Client: The target is Helix-turn-helix type 11 domain-containing protein, from Burkholderiales.

Target sequence: MSMPAHDRLLAILSRNHIGLANAISGDALAKQMGCGARTIRALVLKLRENAVAVCGRPETGYYIANTAEEVDATCKLLETHGLHQLAVAARLRKTTLPELLGQLHLNT

Starting antibody Fv: VH: QVQLVQSGAEVKKPGASVKVSCKGSGYTFTNSNIHWVRQAPGQRLEWIGEIITRVRIKYYNQKFKGRVTLTVDISASTAYMELSSLRSEDTAVYYCARTFPDPSIPNAFEVWGQGTLVTVSS VL: DVVMTQSPLSLPVTPGEPASISCRSSQSLVDGLGNTQLNWYLQKPGQSPQLLIYGASNRFSGVPDRFSGSGSGTDFTLKISRVEAEDVGVYYCMQFYFTEATFGQGTKVEIK

Computed backbone of the complex, before any changes:
């Protein structure tokens, strides 16, 4: 076992699972790799963080993007999620930062 | 017609390098992955490595890691295998072969090049 | 590391007679989709290898129906129902389930 787990997952996906029609379920990937489905989700996240266009979801299947539309759709989902998280953080900062600074007299 | 056509035979001295080409035709080159397999005289087939053409990811047999480099030129529909620090035991016929990335026919070498004889002698 | 073992290594046959080649894997070749990652190739004299059987039992396009593959898990068989002169050559099984592809030693089929 000379390859990190996320690279082994990438090898499986890149060899035989390019495009939506070739999607493989998270459970099938977990079986092939001898791990749990939660681990597969974590490895997919790690591949995405390394700029690998892993598309799909655990229940409908994962695949490597085959078309620019698939890449774009995956990017838009990630952007929407990121903007939502930033919006949540901004609301917390407005509520938490003014109240916290006022209550604790923290310097800025 | 789907074909893989390889460069011609090479004669090399020990310590040199060789670069074998494999040109695909009759299909969209990025719809397949290119494998390299060699066969020394009287020996079994031996897998060298693979390049995933669409994303240029490379996988190597650990025996050759550090001496082999796989590349592609998508615009020329050509894959290359370079083997460095050649030894006499590297004398073999070198084949390219393709797989189609399809889970219903996983990892089958459907089309093979004609082979390239590489002879390493002093 | 997956070890692939073929038997016999040499198989002289009489034309028109059946032939059988065994391939054994040191580990199961069934993947997460239920496919068996075992392929058979024929290398005729002076030629490149050619695919005969994929997924242990599926004939590749253009392969005559006298060729059949069977087996599951670790034990696999290639059968030729009636050997013809054009069937001479070396037969290889190959696995590609794991990180690296591995071939058997080859079985040389020749006419007596």
């Amino acid at each position: 076992m000379s390859m990190p787990a996320h690279d082994r997952l990438l090898a499986i996906l890149s060899r035989n699972h390019i495009g939506l029609a070739n999607a493989i379920s998270g459970d099938a990937l977990a079986k092939q790799m001898g791990c749990g489905a939660r681990t597969i989700r974590a490895l997919v996240l790690k591949l995405r963080e390394n700029a690998v266009a892993v598309c799909g979801r655990p229940e409908t299947g994962y695949y490597i993007a085959n078309t620019a539309e698939e890449v774009d759709a995956t990017c838009k989902l990630l952007e929407t999620h990121g903007l939502h998280q930033l919006a949540v953080a901004a609301r917390l900062r407005k509520t938490t930062l003014p109240e916290l600074l006022g209550q604790l007299h923290l310097n800025t | 017609q789907v074909q893989l056509v390889q460069s011609g035979a090479e004669v090399k001295k020990p310590g040199a390098s060789v670069k074998v080409s494999c040109k695909g035709s009759g299909y969209t080159f990025t719809n397949s992955n290119i494998h390299w397999v060699r066969q020394a005289p009287g020996q079994r087939l031996e897998w060298i490595g693979e390049i995933i053409t669409r994303v240029r990811i490379k996988y190597y047999n650990q025996k050759f890691k550090g001496r082999v480099t796989l590349t592609v030129d998508i615009s020329a529909s050509t894959a290359y295998m370079e083997l460095s620090s050649l030894r006499s035991e590297d004398t073999a016929v070198y084949y390219c072969a393709r797989t189609f990335p399809d889970p219903s026919i996983p990892n089958a070498f459907e089309v093979w090049g004609q082979g390239t004889l590489v002879t390493v002698s002093s | 590391d997956v070890v692939m073992t073929q038997s016999p290594l040499s198989l002289p046959v009489t034309p028109g007679e059946p032939a059988s080649i065994s391939c054994r894997s040191s580990q199961s070749l069934v993947d997460g989709l239920g496919n068996t990652q075992l392929n058979w190739y024929l290398q005729k004299p002076g030629q490149s290898p050619q695919l005969l059987i994929y997924g242990a039992s599926n004939r590749f396009s253009g392969v005559p129906d006298r060729f059949s593959g069977s087996g599951s898990g670790t034990d696999f068989t290639l059968k030729i129902s009636r050997v013809e002169a054009e069937d001479v050559g070396v037969y290889y099984c190959m696995q590609f389930y794991f990180t690296e592809a591995t071939f058997g030693q080859g079985t040389k089929v020749e006419i007596k």

Consultant: The structures and binding effects here are all predictions, so experiments might show something different.

Client: With each chain numbered sequentially, what does LC Tyr97→Phe do in the first round?

Consultant: It ranks about level with the start, which remains the parent sequence. Either ring in this CDR-L3 position only grazes target Gln32, so the hydroxyl seems to add little at this stage.

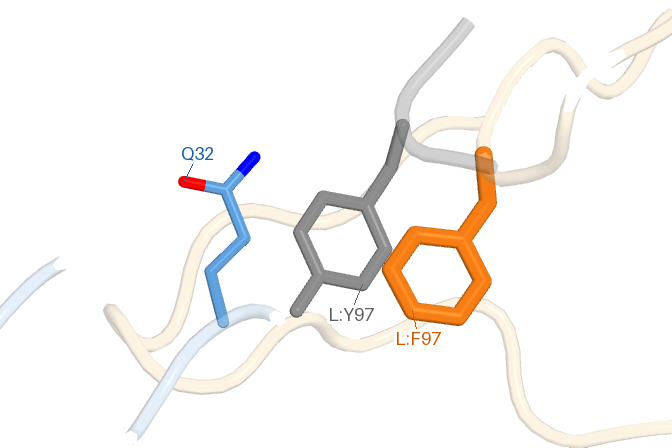
LC Tyr97→Phe near target Gln32, with the old side chain gray, the new one orange and target residues blue. Each close-up shows one of several predicted models, with close polar atoms joined by dashes; the description keeps to bonds found in a majority of the models.

Client: What about LC Gly32→Lys, in CDR-L1?

Consultant: That scores below the parent sequence. Glycine brushes target Lys31 and Gln32, and the variant cannot be placed reliably. There may be little room for a side chain here.

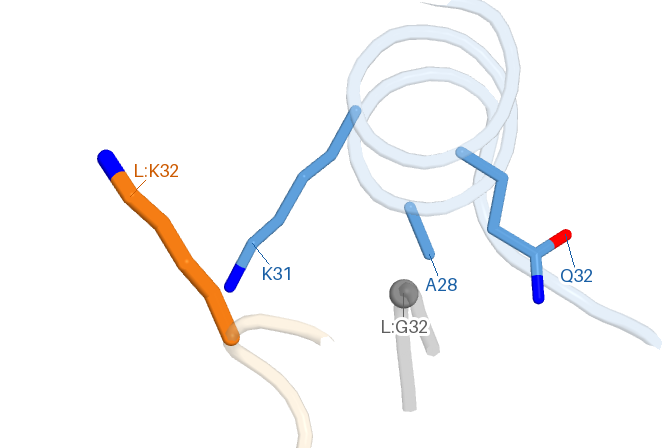
LC Gly32→Lys overlaid on the earlier pose, beside target Ala28, Lys31 and Gln32.

Client: And HC Ile52→Ser, in CDR-H2?

Consultant: It is predicted to impair binding. Isoleucine rests against target Ser14 and Arg15, whereas serine leaves the pose uncertain. A small polar group probably cannot supply that packing.

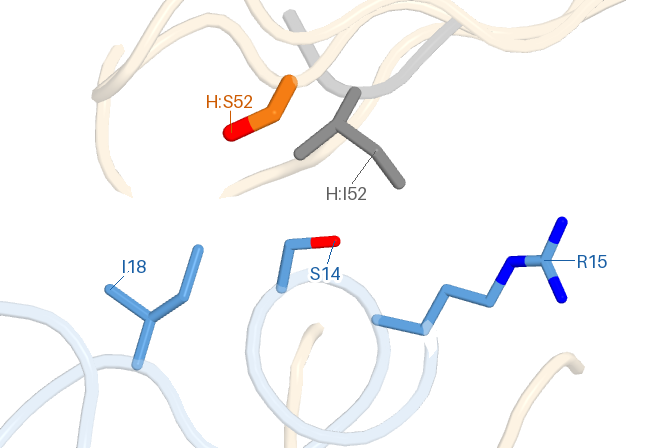
HC Ile52→Ser with target Ser14, Arg15 and Ile18.

Client: How does HC Arg54→Tyr fare?

Consultant: It ranks lower. This CDR-H2 arginine hydrogen-bonds to target Asn66, and no dependable complex emerges with tyrosine. A rigid ring may not reproduce arginine's flexible reach.

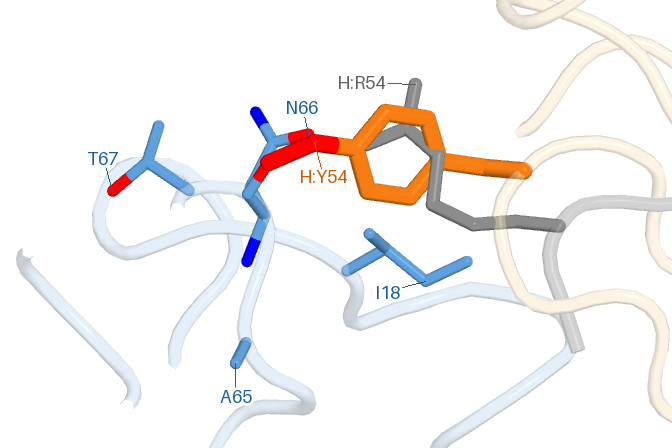
HC Arg54→Tyr with target Ile18, Ala65, Asn66 and Thr67.

Client: What happens with LC Phe98→Val, in CDR-L3?

Consultant: It ranks higher and becomes the parent sequence. Phenylalanine only skims target Arg15, while valine packs against target Arg8 and Ile12 and hydrogen-bonds to Arg15 through its own backbone. Hydrogen bonds also appear from HC Asn33 to the target's Arg15 backbone, and from the LC Tyr97 backbone to target Gln32. The smaller side chain may let the loop settle closer.

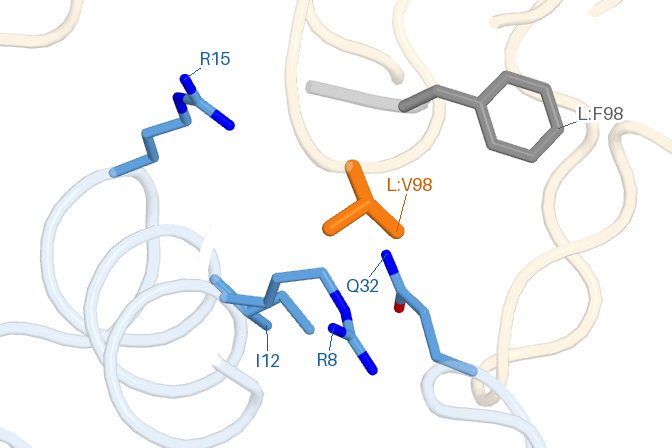
LC Phe98→Val with target Arg8, Ile12, Arg15 and Gln32.

Client: And LC Gly32→Asp?

Consultant: It scores far below the parent sequence. Glycine lightly contacts target Ala28, Lys31 and Gln32; with aspartate, the binding arrangement is unresolved. Since both charges fare poorly, tight space or a need for glycine's backbone freedom is a likelier cause than charge alone.

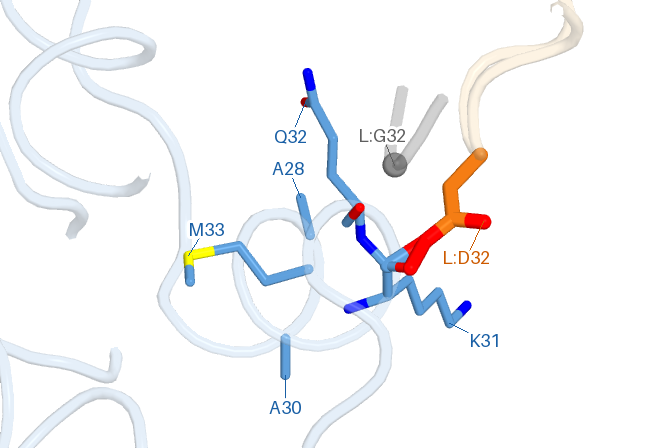
LC Gly32→Asp with target Ala28, Lys31 and Gln32.

Client: What does HC Glu50→Met do?

Consultant: It is predicted to impair binding severely. This CDR-H2 glutamate lies against target Arg15 and forms a salt bridge with it. Methionine gives no trustworthy pose, plausibly because it offers similar length without the negative charge.

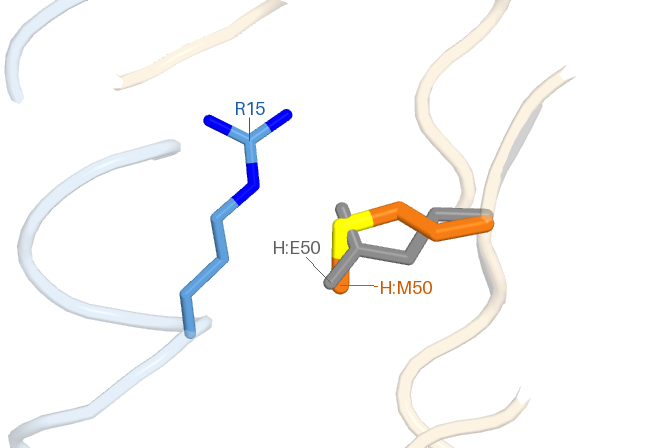
HC Glu50→Met overlaid on the earlier pose, beside target Arg15.

Client: How about HC Ile57→Thr, in the same loop?

Consultant: It ranks lower. Isoleucine's packing against target Leu10 gives way to faint contact with target Ser14. HC Tyr59 loses its hydrogen bond to the target's Leu10 backbone, although HC Gln62 gains one to the target's Met1 backbone. Threonine may be too short or too polar.

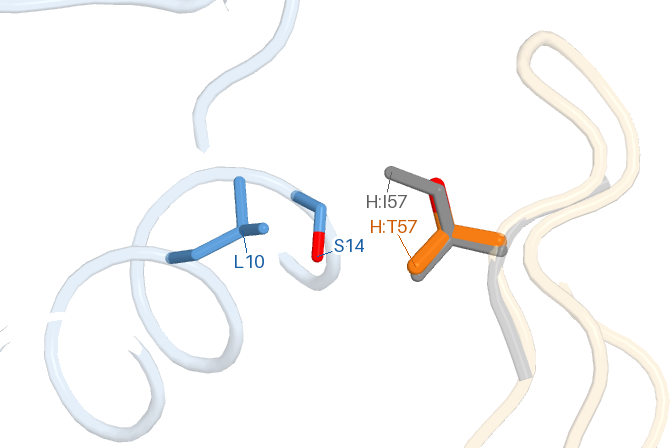
HC Ile57→Thr with target Leu10 and Ser14.

Client: And LC Phe96→Tyr, in CDR-L3?

Consultant: This substitution scores below the parent sequence. Both rings sit against target Arg15, and tyrosine adds a hydrogen bond to it. However, hydrogen bonds vanish between HC Tyr59 and target Leu10, and between LC Tyr97 and target Gln32. Accommodating the hydroxyl may shift the wider interface.

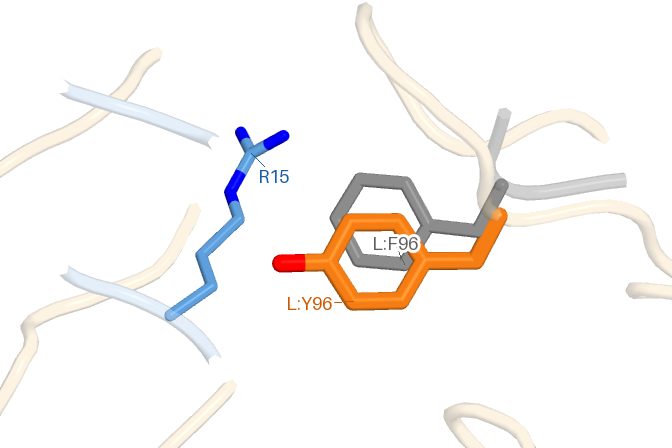
LC Phe96→Tyr with target Arg15.

Client: What comes of LC Val98→Leu?

Consultant: It ranks about the same, so valine stays. Leucine retains the packing against target Ile12 and the backbone hydrogen bond to target Arg15, though not the Arg8 contact. Either aliphatic residue appears to fit.

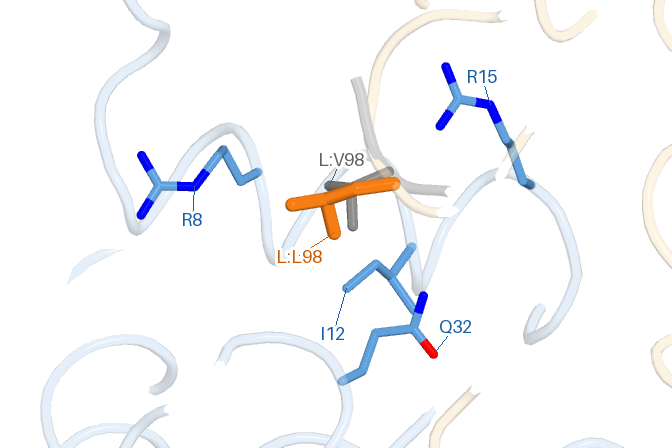
LC Val98→Leu with target Arg8, Ile12, Arg15 and Gln32.

Client: What about HC Asp102→Ser, in CDR-H3?

Consultant: It is predicted to improve binding and is carried forward. Aspartate hardly reaches target Asn16, whereas serine's backbone hydrogen-bonds to it. A small neutral side chain may help the main chain approach.

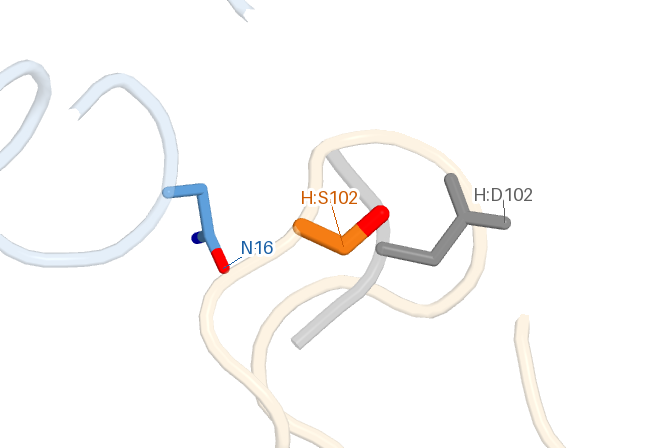
HC Asp102→Ser with target Asn16.

Client: And HC Ile57→Val?

Consultant: It ranks lower. Both residues pack against target Leu10, so the contacts do not explain the drop. Together with threonine, it suggests that isoleucine's extra length matters.

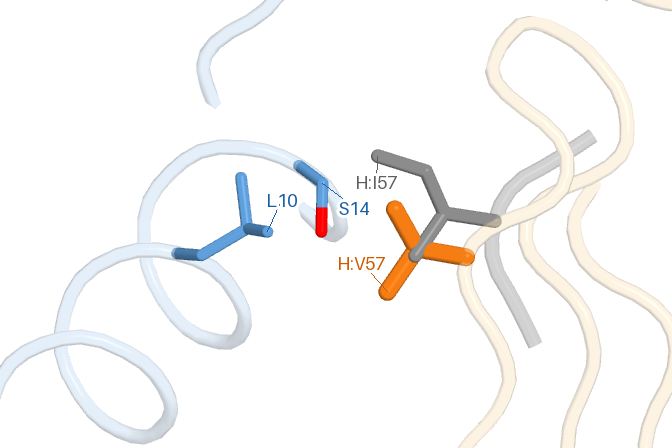
HC Ile57→Val with target Leu10 and Ser14.

Client: How does the round with HC Ile105→Ser go?

Consultant: It scores above the parent sequence and replaces it. This CDR-H3 isoleucine has no consistent target contact, and serine just brushes target Asn16. LC Leu33 gains packing against target Ala28, while LC Thr99 loses its backbone hydrogen bond to target Arg15. These mixed changes leave the cause unclear.

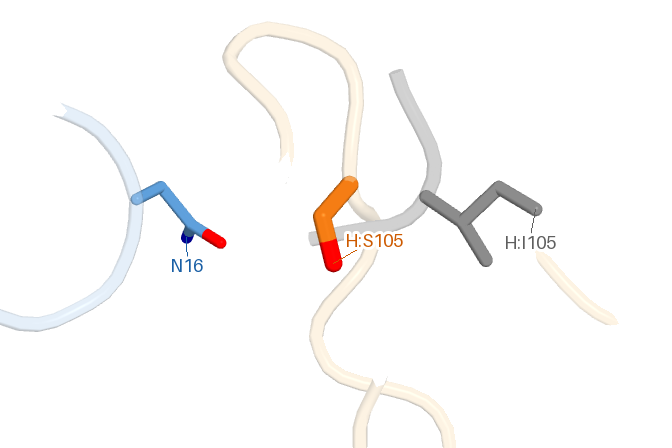
HC Ile105→Ser with target Asn16.

Client: What does LC Gln37→Tyr do in CDR-L1?

Consultant: It ranks far lower. Glutamine makes no lasting target contact, and tyrosine hydrogen-bonds to target Gln32. Yet LC Tyr97 loses its bond to that residue's backbone, HC Val55 leaves target Ile18, and LC Leu33 leaves target Ile24. The bulky ring may displace both chains.

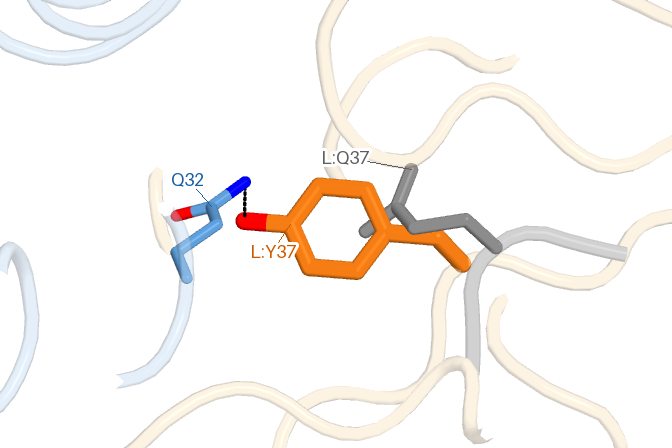
LC Gln37→Tyr with target Gln32.

Client: And LC Gln27→Tyr?

Consultant: The ranking is essentially unchanged, and glutamine stays. Neither residue steadily engages the target from this part of CDR-L1, which probably explains the tolerance.

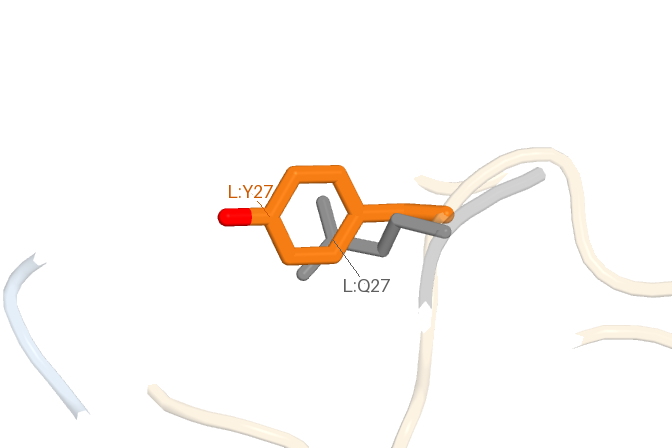
LC Gln27→Tyr, with no target residue near enough to draw.

Client: What about HC Pro101→Asn, in CDR-H3?

Consultant: It is predicted to improve binding and is kept. Proline only grazes target Arg15 and Asn16. Asparagine packs against Arg15 and hydrogen-bonds to the target backbone at Ser14, Arg15 and Asn16. LC Leu33 trades target Ile24 for Lys31 and Gln32, while LC Tyr97 loses its hydrogen bonds with target Gln32. The amide, able to donate and accept hydrogen bonds, seems well suited to this exposed backbone at a helix end.

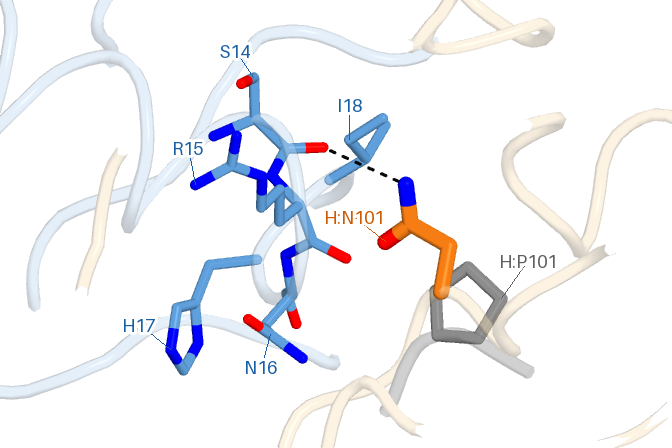
HC Pro101→Asn with target Ser14, Arg15, Asn16, His17 and Ile18.

Client: Which design ranks highest overall?

Consultant: The one combining LC Phe98→Val with HC Pro101→Asn, Asp102→Ser and Ile105→Ser. It scores far above the start, and its interface is predicted with confidence.

Final sequence: VH: QVQLVQSGAEVKKPGASVKVSCKGSGYTFTNSNIHWVRQAPGQRLEWIGEIITRVRIKYYNQKFKGRVTLTVDISASTAYMELSSLRSEDTAVYYCARTFNSPSSPNAFEVWGQGTLVTVSS VL: DVVMTQSPLSLPVTPGEPASISCRSSQSLVDGLGNTQLNWYLQKPGQSPQLLIYGASNRFSGVPDRFSGSGSGTDFTLKISRVEAEDVGVYYCMQFYVTEATFGQGTKVEIK

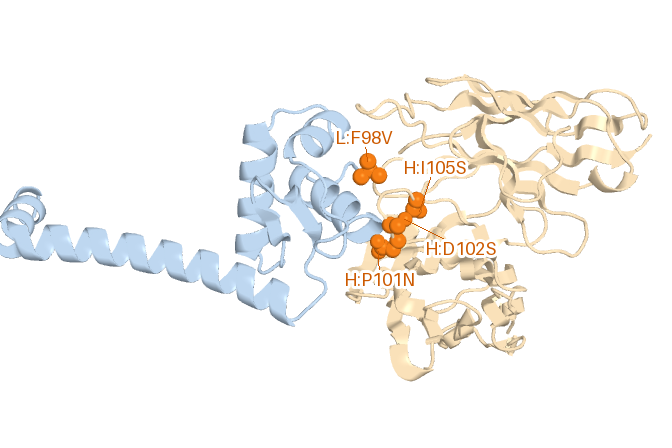
The final complex, with the target pale blue, the binder pale orange and side chains that differ from the start as orange spheres.

Client: So what does this target want from a binder?

Consultant: The predictions favor surrounding target Arg15 with a negative charge at HC Glu50, hydrophobic packing from HC Ile52 and LC Phe96, and valine or leucine at LC position 98. Along target Ser14 to Asn16, they favor an amide at HC position 101 and small polar residues at HC positions 102 and 105. They also prefer HC Arg54, reaching target Asn66, and isoleucine over shorter residues at HC position 57.

They disfavor removing the HC Glu50 salt bridge, replacing LC Gly32 with a charged residue, and putting tyrosine at HC position 54 or LC positions 37 and 96. At those two LC sites, a new hydrogen bond does not appear to repay the contacts lost elsewhere.